Tuning a nanobody against a WXG100 protein

The target is a WXG100 family type VII secretion target from Streptomyces.

Target sequence: MGMNGADLARLRELASKFDGDANQLQGLITSLQTACNDSGGYWTGGKAQQFRAEWESLKPTFDRFVETLRDAGRAARTNADNIDHATN

Starting nanobody, numbered sequentially along the chain: QVQLVESGGGLAKPGGSLRLSCVATGTLPSLNLWGWYRQAPGKDRELVAEILSEFLALYADSVKGRFTISRDDAKNAVYLQMSDLKSEDTAVYYCNIVLIELDPDDVSIDRYWGQGTRVTVSS

This is the structural model for those sequences.
Amino acid sequence: MGMNGADLARLRELASKFDGDANQLQGLITSLQTACNDSGGYWTGGKAQQFRAEWESLKPTFDRFVETLRDAGRAARTNADNIDHATN
Amino acid sequence: QVQLVESGGGLAKPGGSLRLSCVATGTLPSLNLWGWYRQAPGKDRELVAEILSEFLALYADSVKGRFTISRDDAKNAVYLQMSDLKSEDTAVYYCNIVLIELDPDDVSIDRYWGQGTRVTVSS
Repeated sequence: MGMNGADLARLRELASKFDGDANQLQGLITSLQTACNDSGGYWTGGKAQQFRAEWESLKPTFDRFVETLRDAGRAARTNADNIDHATN
Repeated sequence: QVQLVESGGGLAKPGGSLRLSCVATGTLPSLNLWGWYRQAPGKDRELVAEILSEFLALYADSVKGRFTISRDDAKNAVYLQMSDLKSEDTAVYYCNIVLIELDPDDVSIDRYWGQGTRVTVSS
């Protein structure tokens, strides 16, 4: 037996942390997108254009970071489930 | 406001290794994204790797498994460990940082570039 119940619980907790971090990063993405969308009605000039352009350029990278965290959570849960089945 | 200084470039043989470093002057906001880009002769600048945190990094397909990006926030630095170098890796390498401010009174995204460090891979 290579893992006890406390180790298994830590692995499941890590999976939950990845999902939580993914949710927080998704919230950041949503806030920036909302600021970008709403600013078009009132915020003008060079700095506003720079903000909107840079955000649109960065969003795909941040979306991939969220997916990375989701994948890590899924992998940790799958490993925990496999170990659980093998030892129980 | 922020200046980036790259170092570590040079001549390498195929299969060799180099480590690039980039240091930022000034104070960085806690939310920042480092990146390495490269531009080979006659080609467009392309992304090599980006890092938001020690766990969150992305790589171009052409360098996956050979290059590793890392950051040291205490030193305001980003690194690119290049291994198994190929002639196709010959380029000028640029570090890049994006500073993201989400203060409700001051929302901004600012991008800064280094001046580049040359990497040449030839036998």

Every structure and binding outcome here comes from prediction, and none from measurement.

1. When glutamate 50 to aspartate and phenylalanine 55 to arginine in CDR2, and isoleucine 100 to lysine in CDR3, are introduced into the starting binder, our first working design, predicted binding declines sharply. Originally, Glu50 hydrogen-bonds to target Thr61, Phe55 has no steady partner, and Ile100 rests on target Phe62. The variant has no reliable pose. Burying lysine's charge beside an aromatic ring may be costly, but the replacements cannot be judged separately.

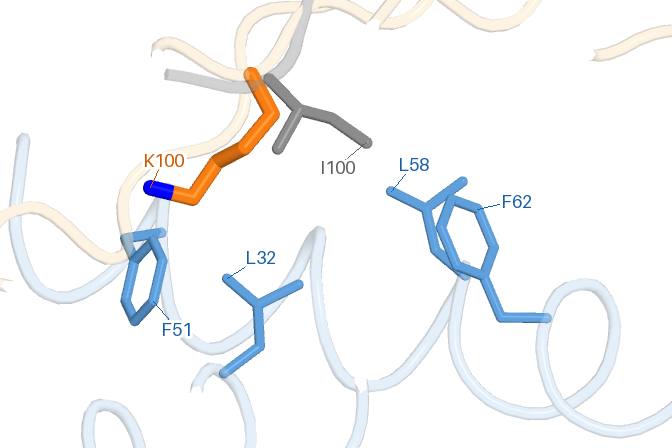
Isoleucine 100 to lysine, overlaid on the earlier pose near target Leu32, Phe51, Leu58 and Phe62, with the old side chain gray, the new one orange and target residues blue. In every panel, a dashed line is a polar contact in that particular model; a bond that most other predictions lack is treated as absent in the text.

2. Here the binder carries arginine 111 to histidine in CDR3, and is predicted to underperform the working design. Arg111 lies against target Glu54 and forms a salt bridge with it, whereas the shorter, mostly neutral histidine offers only a hydrogen bond. Binder Asp110 also loses its hydrogen bond to target Gln50.

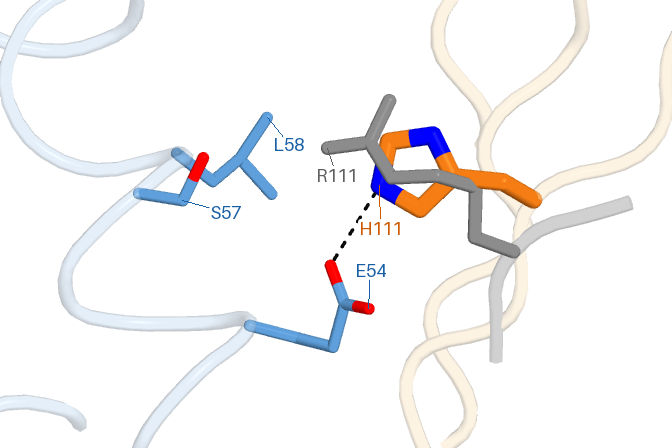
Arginine 111 to histidine, near target Glu54, Ser57 and Leu58.

3. With leucine 102 to tryptophan and arginine 111 to asparagine, both in CDR3, modelled binding is diminished. Leu102 touches target Leu28 and Leu32, while the larger tryptophan meets Ser31 and Leu32. Asn111, like histidine, trades the salt bridge to target Glu54 for a hydrogen bond, which may contribute to the decline.

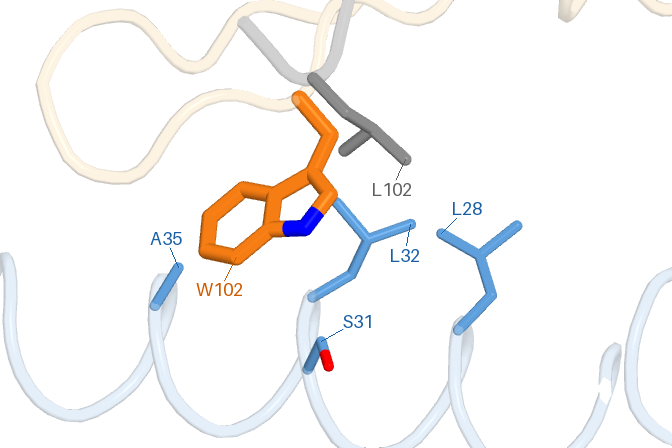
Leucine 102 to tryptophan, near target Leu28, Ser31, Leu32 and Ala35.

4. When leucine 33 to proline in CDR1, leucine 58 to phenylalanine in CDR2 and arginine 111 to glutamate are introduced, predicted binding declines steeply. Both leucines normally cover target Phe65, but now no dependable complex emerges. Proline could distort the backbone, and glutamate could repel target Glu54.

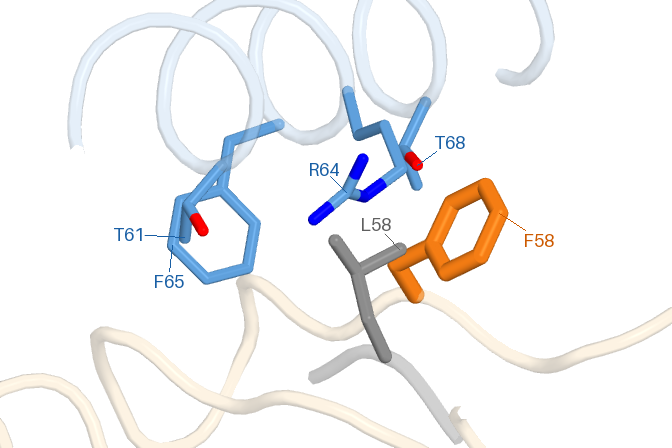
Leucine 58 to phenylalanine, near target Thr61, Arg64, Phe65 and Thr68.

5. The binder carrying leucine 102 to phenylalanine roughly matches the working design in predicted binding, and is not adopted. Like tryptophan, the ring keeps target Leu32 and exchanges Leu28 for Ser31. This position apparently has room for a larger hydrophobic group, without profiting from it.

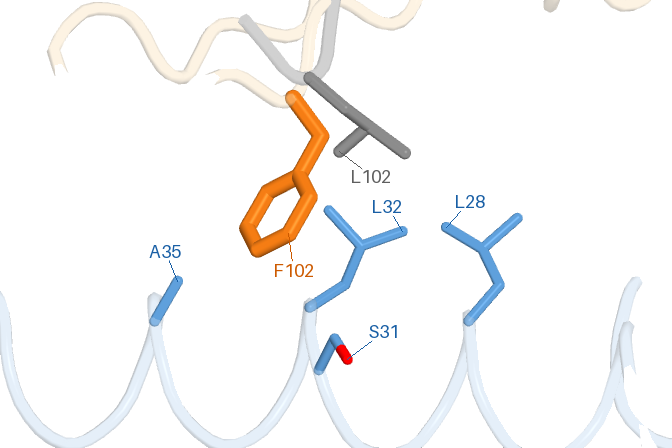
Leucine 102 to phenylalanine, near target Leu28, Ser31, Leu32 and Ala35.

6. With arginine 111 to lysine, computed binding is diminished. Lysine retains both the packing and the salt bridge at target Glu54, so charge alone seems insufficient. The bond from binder Asp110 to target Gln50 disappears, but it also did so harmlessly in step 5. The contacts leave this result unexplained.

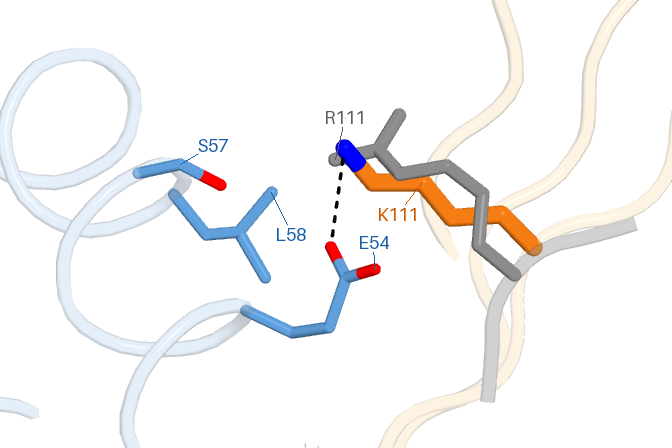
Arginine 111 to lysine, near target Glu54, Ser57 and Leu58.

7. When phenylalanine 55 to tyrosine and, in CDR3, valine 107 to leucine are introduced, predicted binding improves, and this becomes the working design. Tyr55 still lacks a steady partner, and Leu107 sits on target Phe51 as valine did. Binder Leu52 gains target Leu25, though it did so in weaker variants too. The longer leucine may fill its hydrophobic site better, but neither replacement is tested alone.

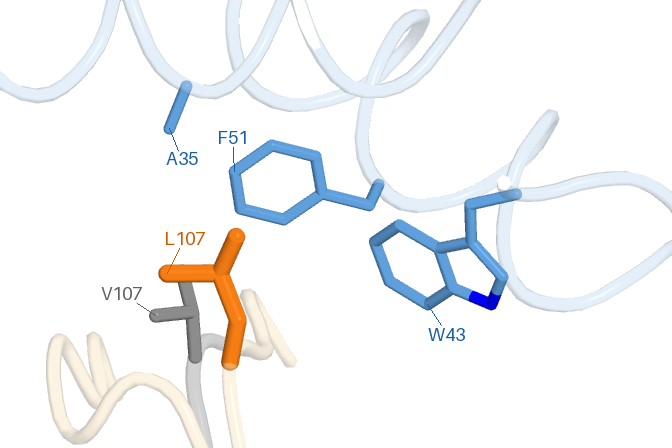
Valine 107 to leucine, near target Ala35, Trp43 and Phe51.

8. Here the binder carries leucine 33 to arginine, leucine 56 to arginine in CDR2, and arginine 111 to lysine, and is predicted to fall far below the working design. Leu33 had covered target Phe65, and Leu56 target Phe65, Thr68 and Leu69. The variant cannot be placed with confidence. Charges on this largely nonpolar patch are a plausible cause, compounded by a lysine already unfavorable alone.

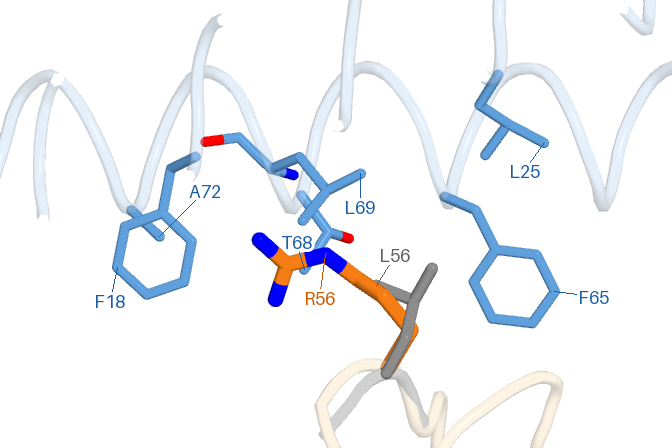
Leucine 56 to arginine, overlaid on the earlier pose near target Leu25, Phe65, Thr68 and Leu69.

9. With leucine 56 to phenylalanine, leucine 58 to valine and leucine 102 to tyrosine, modelled binding is greatly diminished. The leucines had reached target Phe65 and its neighbors from CDR2, and target Leu28 and Leu32 from CDR3. No trustworthy pose remains. The new side chains are still largely hydrophobic, which suggests that shape matters too.

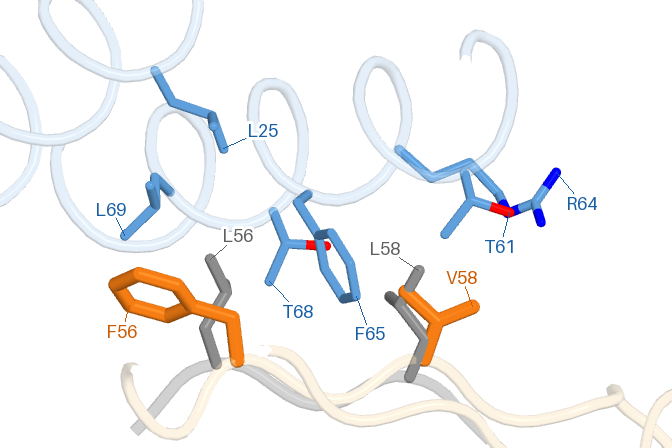
Leucine 56 to phenylalanine and leucine 58 to valine, near target Arg64, Phe65, Thr68 and Leu69.

10. When leucine 56 to tryptophan and isoleucine 100 to methionine are introduced, predicted binding declines. Trp56 gives up target Thr68 and reaches Asp21 and Leu25. Met100 keeps target Phe62 but loses Leu32, which isoleucine touches in the working design. Either could be responsible; a wider reach does not guarantee a better fit.

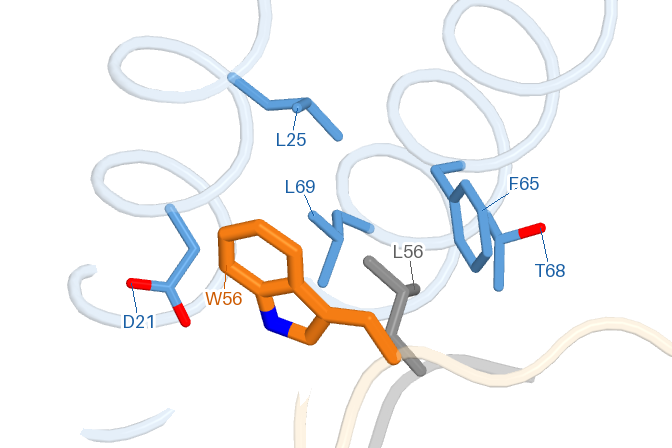
Leucine 56 to tryptophan, near target Asp21, Leu25, Phe65 and Leu69.

11. The binder carrying isoleucine 100 to tyrosine is predicted to underperform the working design by a wide margin. Tyrosine keeps target Phe62 and swaps target Leu32 for Leu58. Meanwhile, binder Leu31 loses target Leu28, and binder Ile109 loses target Leu58. The bulky, polar-tipped ring probably crowds its neighbors off the surface.

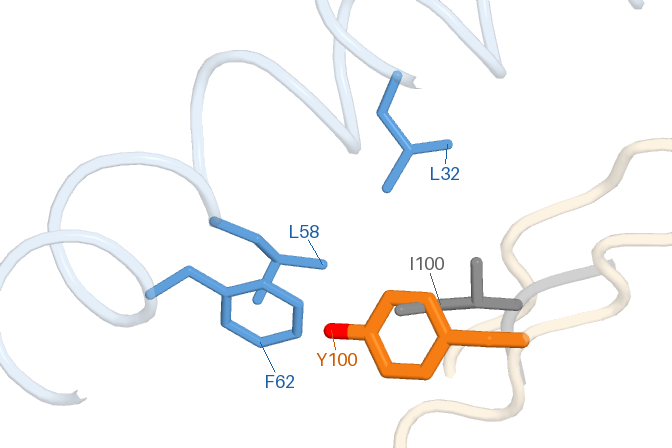
Isoleucine 100 to tyrosine, near target Leu32, Leu58 and Phe62.

12. With leucine 31 to phenylalanine in CDR1 and leucine 56 to valine, computed binding is diminished. Phe31 keeps target Leu28 and adds Phe62, while the shorter Val56 keeps target Phe65 and Leu69 but loses Thr68. These contacts do not reveal which replacement is costly.

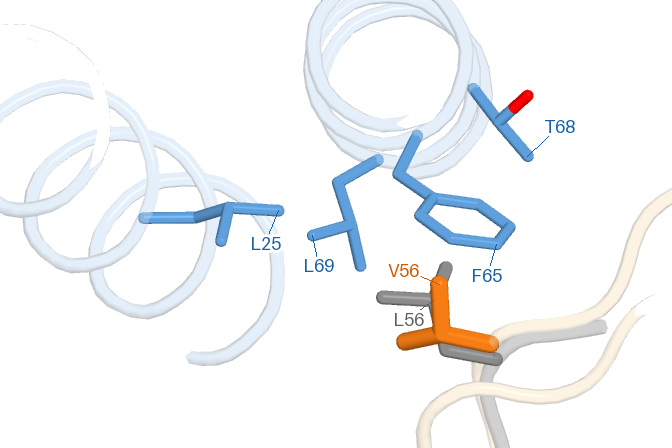
Leucine 56 to valine, near target Leu25, Phe65, Thr68 and Leu69.

13. When leucine 56 to proline is introduced, predicted binding improves, giving a new working design. Proline retains only target Leu69, and binder Glu50 leaves target Thr61. However, binder Tyr55 now settles on target Asp21 and Leu25, and binder Leu52 reaches target Phe62. Proline restricts the backbone, so it probably helps by positioning the rest of CDR2.

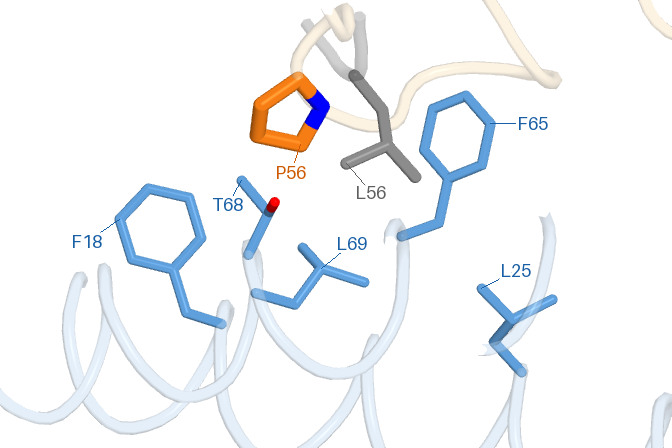
Leucine 56 to proline, near target Leu25, Phe65, Thr68 and Leu69.

14. Here the binder carries serine 108 to alanine and isoleucine 109 to valine in CDR3, and about equals the working design in predicted binding, so it is not kept. Residue 108 only grazes target Phe51 either way. Val109 holds target Phe51 and Glu54 but loses Trp55 and Leu58. Binder Ile100 picks up target Leu32 and Leu58, perhaps compensating.

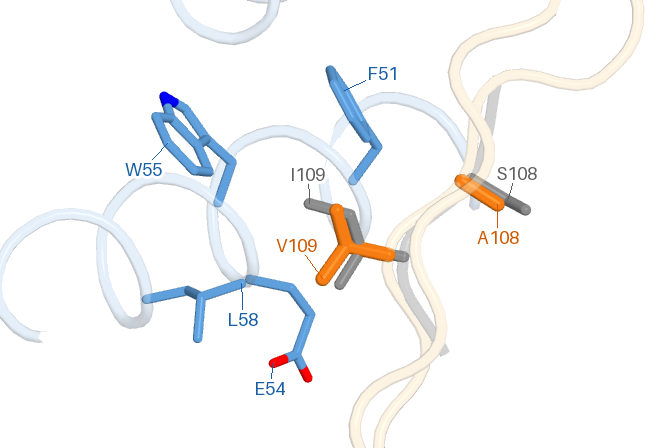
Serine 108 to alanine and isoleucine 109 to valine, near target Phe51, Glu54, Trp55 and Leu58.

15. With leucine 31 to isoleucine, serine 53 to methionine in CDR2, and serine 108 to alanine, modelled binding is enhanced, and all three enter the working design. Ile31 stays on target Leu28, which Met53 now brushes, and Ala108 lightly touches target Lys47 and Phe51. Binder Glu50 gains a salt bridge to target Arg64 and contact with Phe65. The benefit may therefore be indirect, and no single replacement can take the credit.

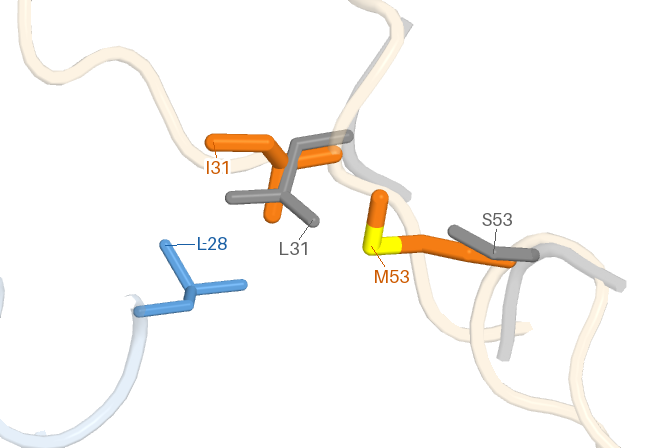
Leucine 31 to isoleucine and serine 53 to methionine, near target Leu28.

16. When leucine 58 to tryptophan and isoleucine 109 to phenylalanine are introduced, predicted binding declines. Trp58 keeps target Arg64 and Phe65 but loses Thr68. Phe109 has the same partners as isoleucine, while binder Leu107 slips off target Ala35. The extra bulk may disturb an already snug fit.

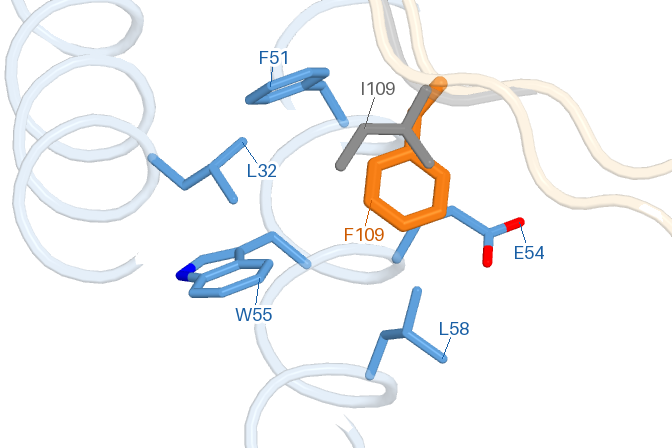
Isoleucine 109 to phenylalanine, near target Phe51, Glu54, Trp55 and Leu58.

17. The binder carrying isoleucine 31 to phenylalanine, isoleucine 51 to arginine in CDR2, and leucine 58 to phenylalanine is predicted to underperform the working design. Phe31 again adds target Phe62, and residue 51 remains at the fringe of target Phe65. Phe58 holds target Arg64 but loses Phe65 and Thr68, a possible cost that fits the other variants replacing this leucine.

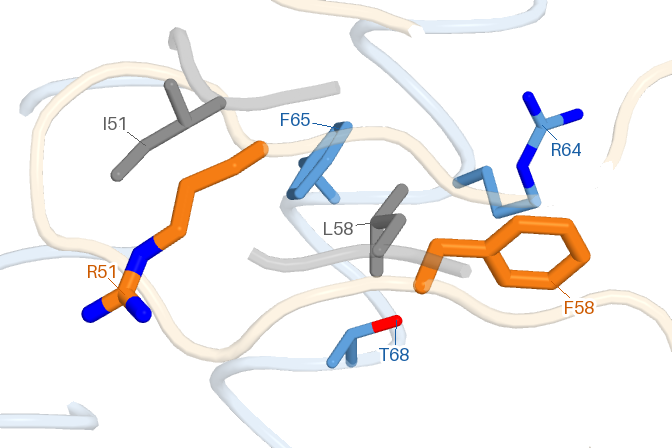
Leucine 58 to phenylalanine and isoleucine 51 to arginine, near target Arg64, Phe65 and Thr68.

18. With tyrosine 55 to glycine, computed binding is diminished. Removing the ring leaves target Asp21, Leu25 and Leu69 without its cover, and the salt bridge from binder Glu50 to target Arg64 is also lost. A position that began with no steady contact now appears to support the interface.

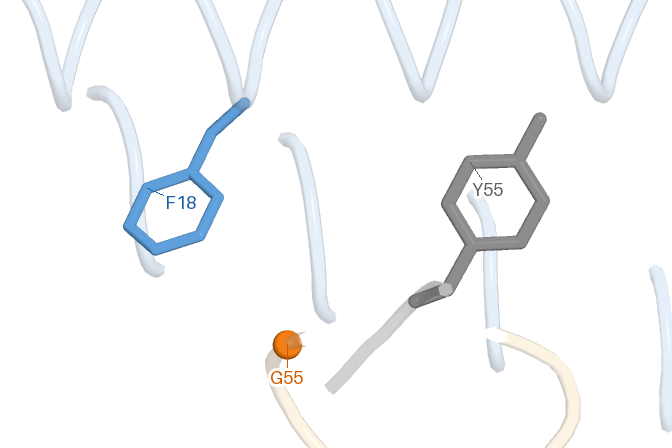
Tyrosine 55 to glycine, with the old binder overlaid on the new pose near target Phe18.

The best design overall comes from step 15. It carries Ile31, Met53, Tyr55, Pro56, Leu107 and Ala108, has a confidently modelled interface, and is predicted to bind far better than the start.

Final sequence: QVQLVESGGGLAKPGGSLRLSCVATGTLPSINLWGWYRQAPGKDRELVAEILMEYPALYADSVKGRFTISRDDAKNAVYLQMSDLKSEDTAVYYCNIVLIELDPDDLAIDRYWGQGTRVTVSS

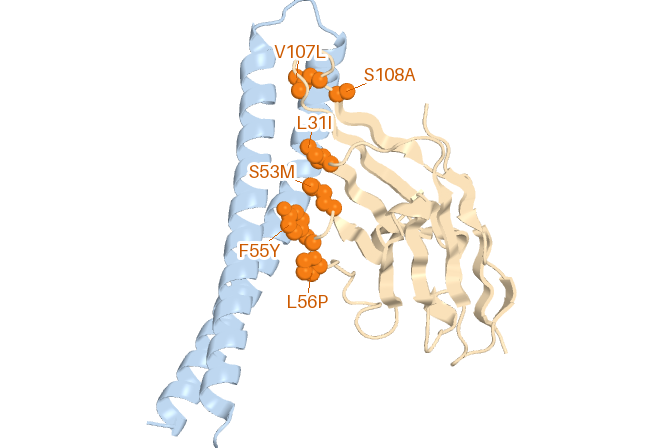
The final complex, with the target pale blue, the binder pale orange and side chains that differ from the start as orange spheres.

The predictions favor a close hydrophobic fit along the target's helices. Binder Leu33, Leu52 and Leu58 surround target Phe65, while Ile31 and Leu102 cover target Leu28 and Leu32. In CDR3, Val98 meets target Leu58, Ile100 meets target Phe62, and Leu107 and Ile109 share target Phe51. These sites mostly suit medium aliphatic side chains, although phenylalanine is tolerated at 102. In CDR2, the preferred arrangement is proline at 56 beside tyrosine at 55, with Glu50 paired to target Arg64. Arginine fares best of the residues tried at 111, though it has no steady contact in the final model.

The predictions argue most clearly against tyrosine at 100 and glycine at 55. With less certainty, since these come only in combinations, they also discourage positive charges at binder positions 33, 56 and 100, and aromatic rings at 31, 56, 58 and 109.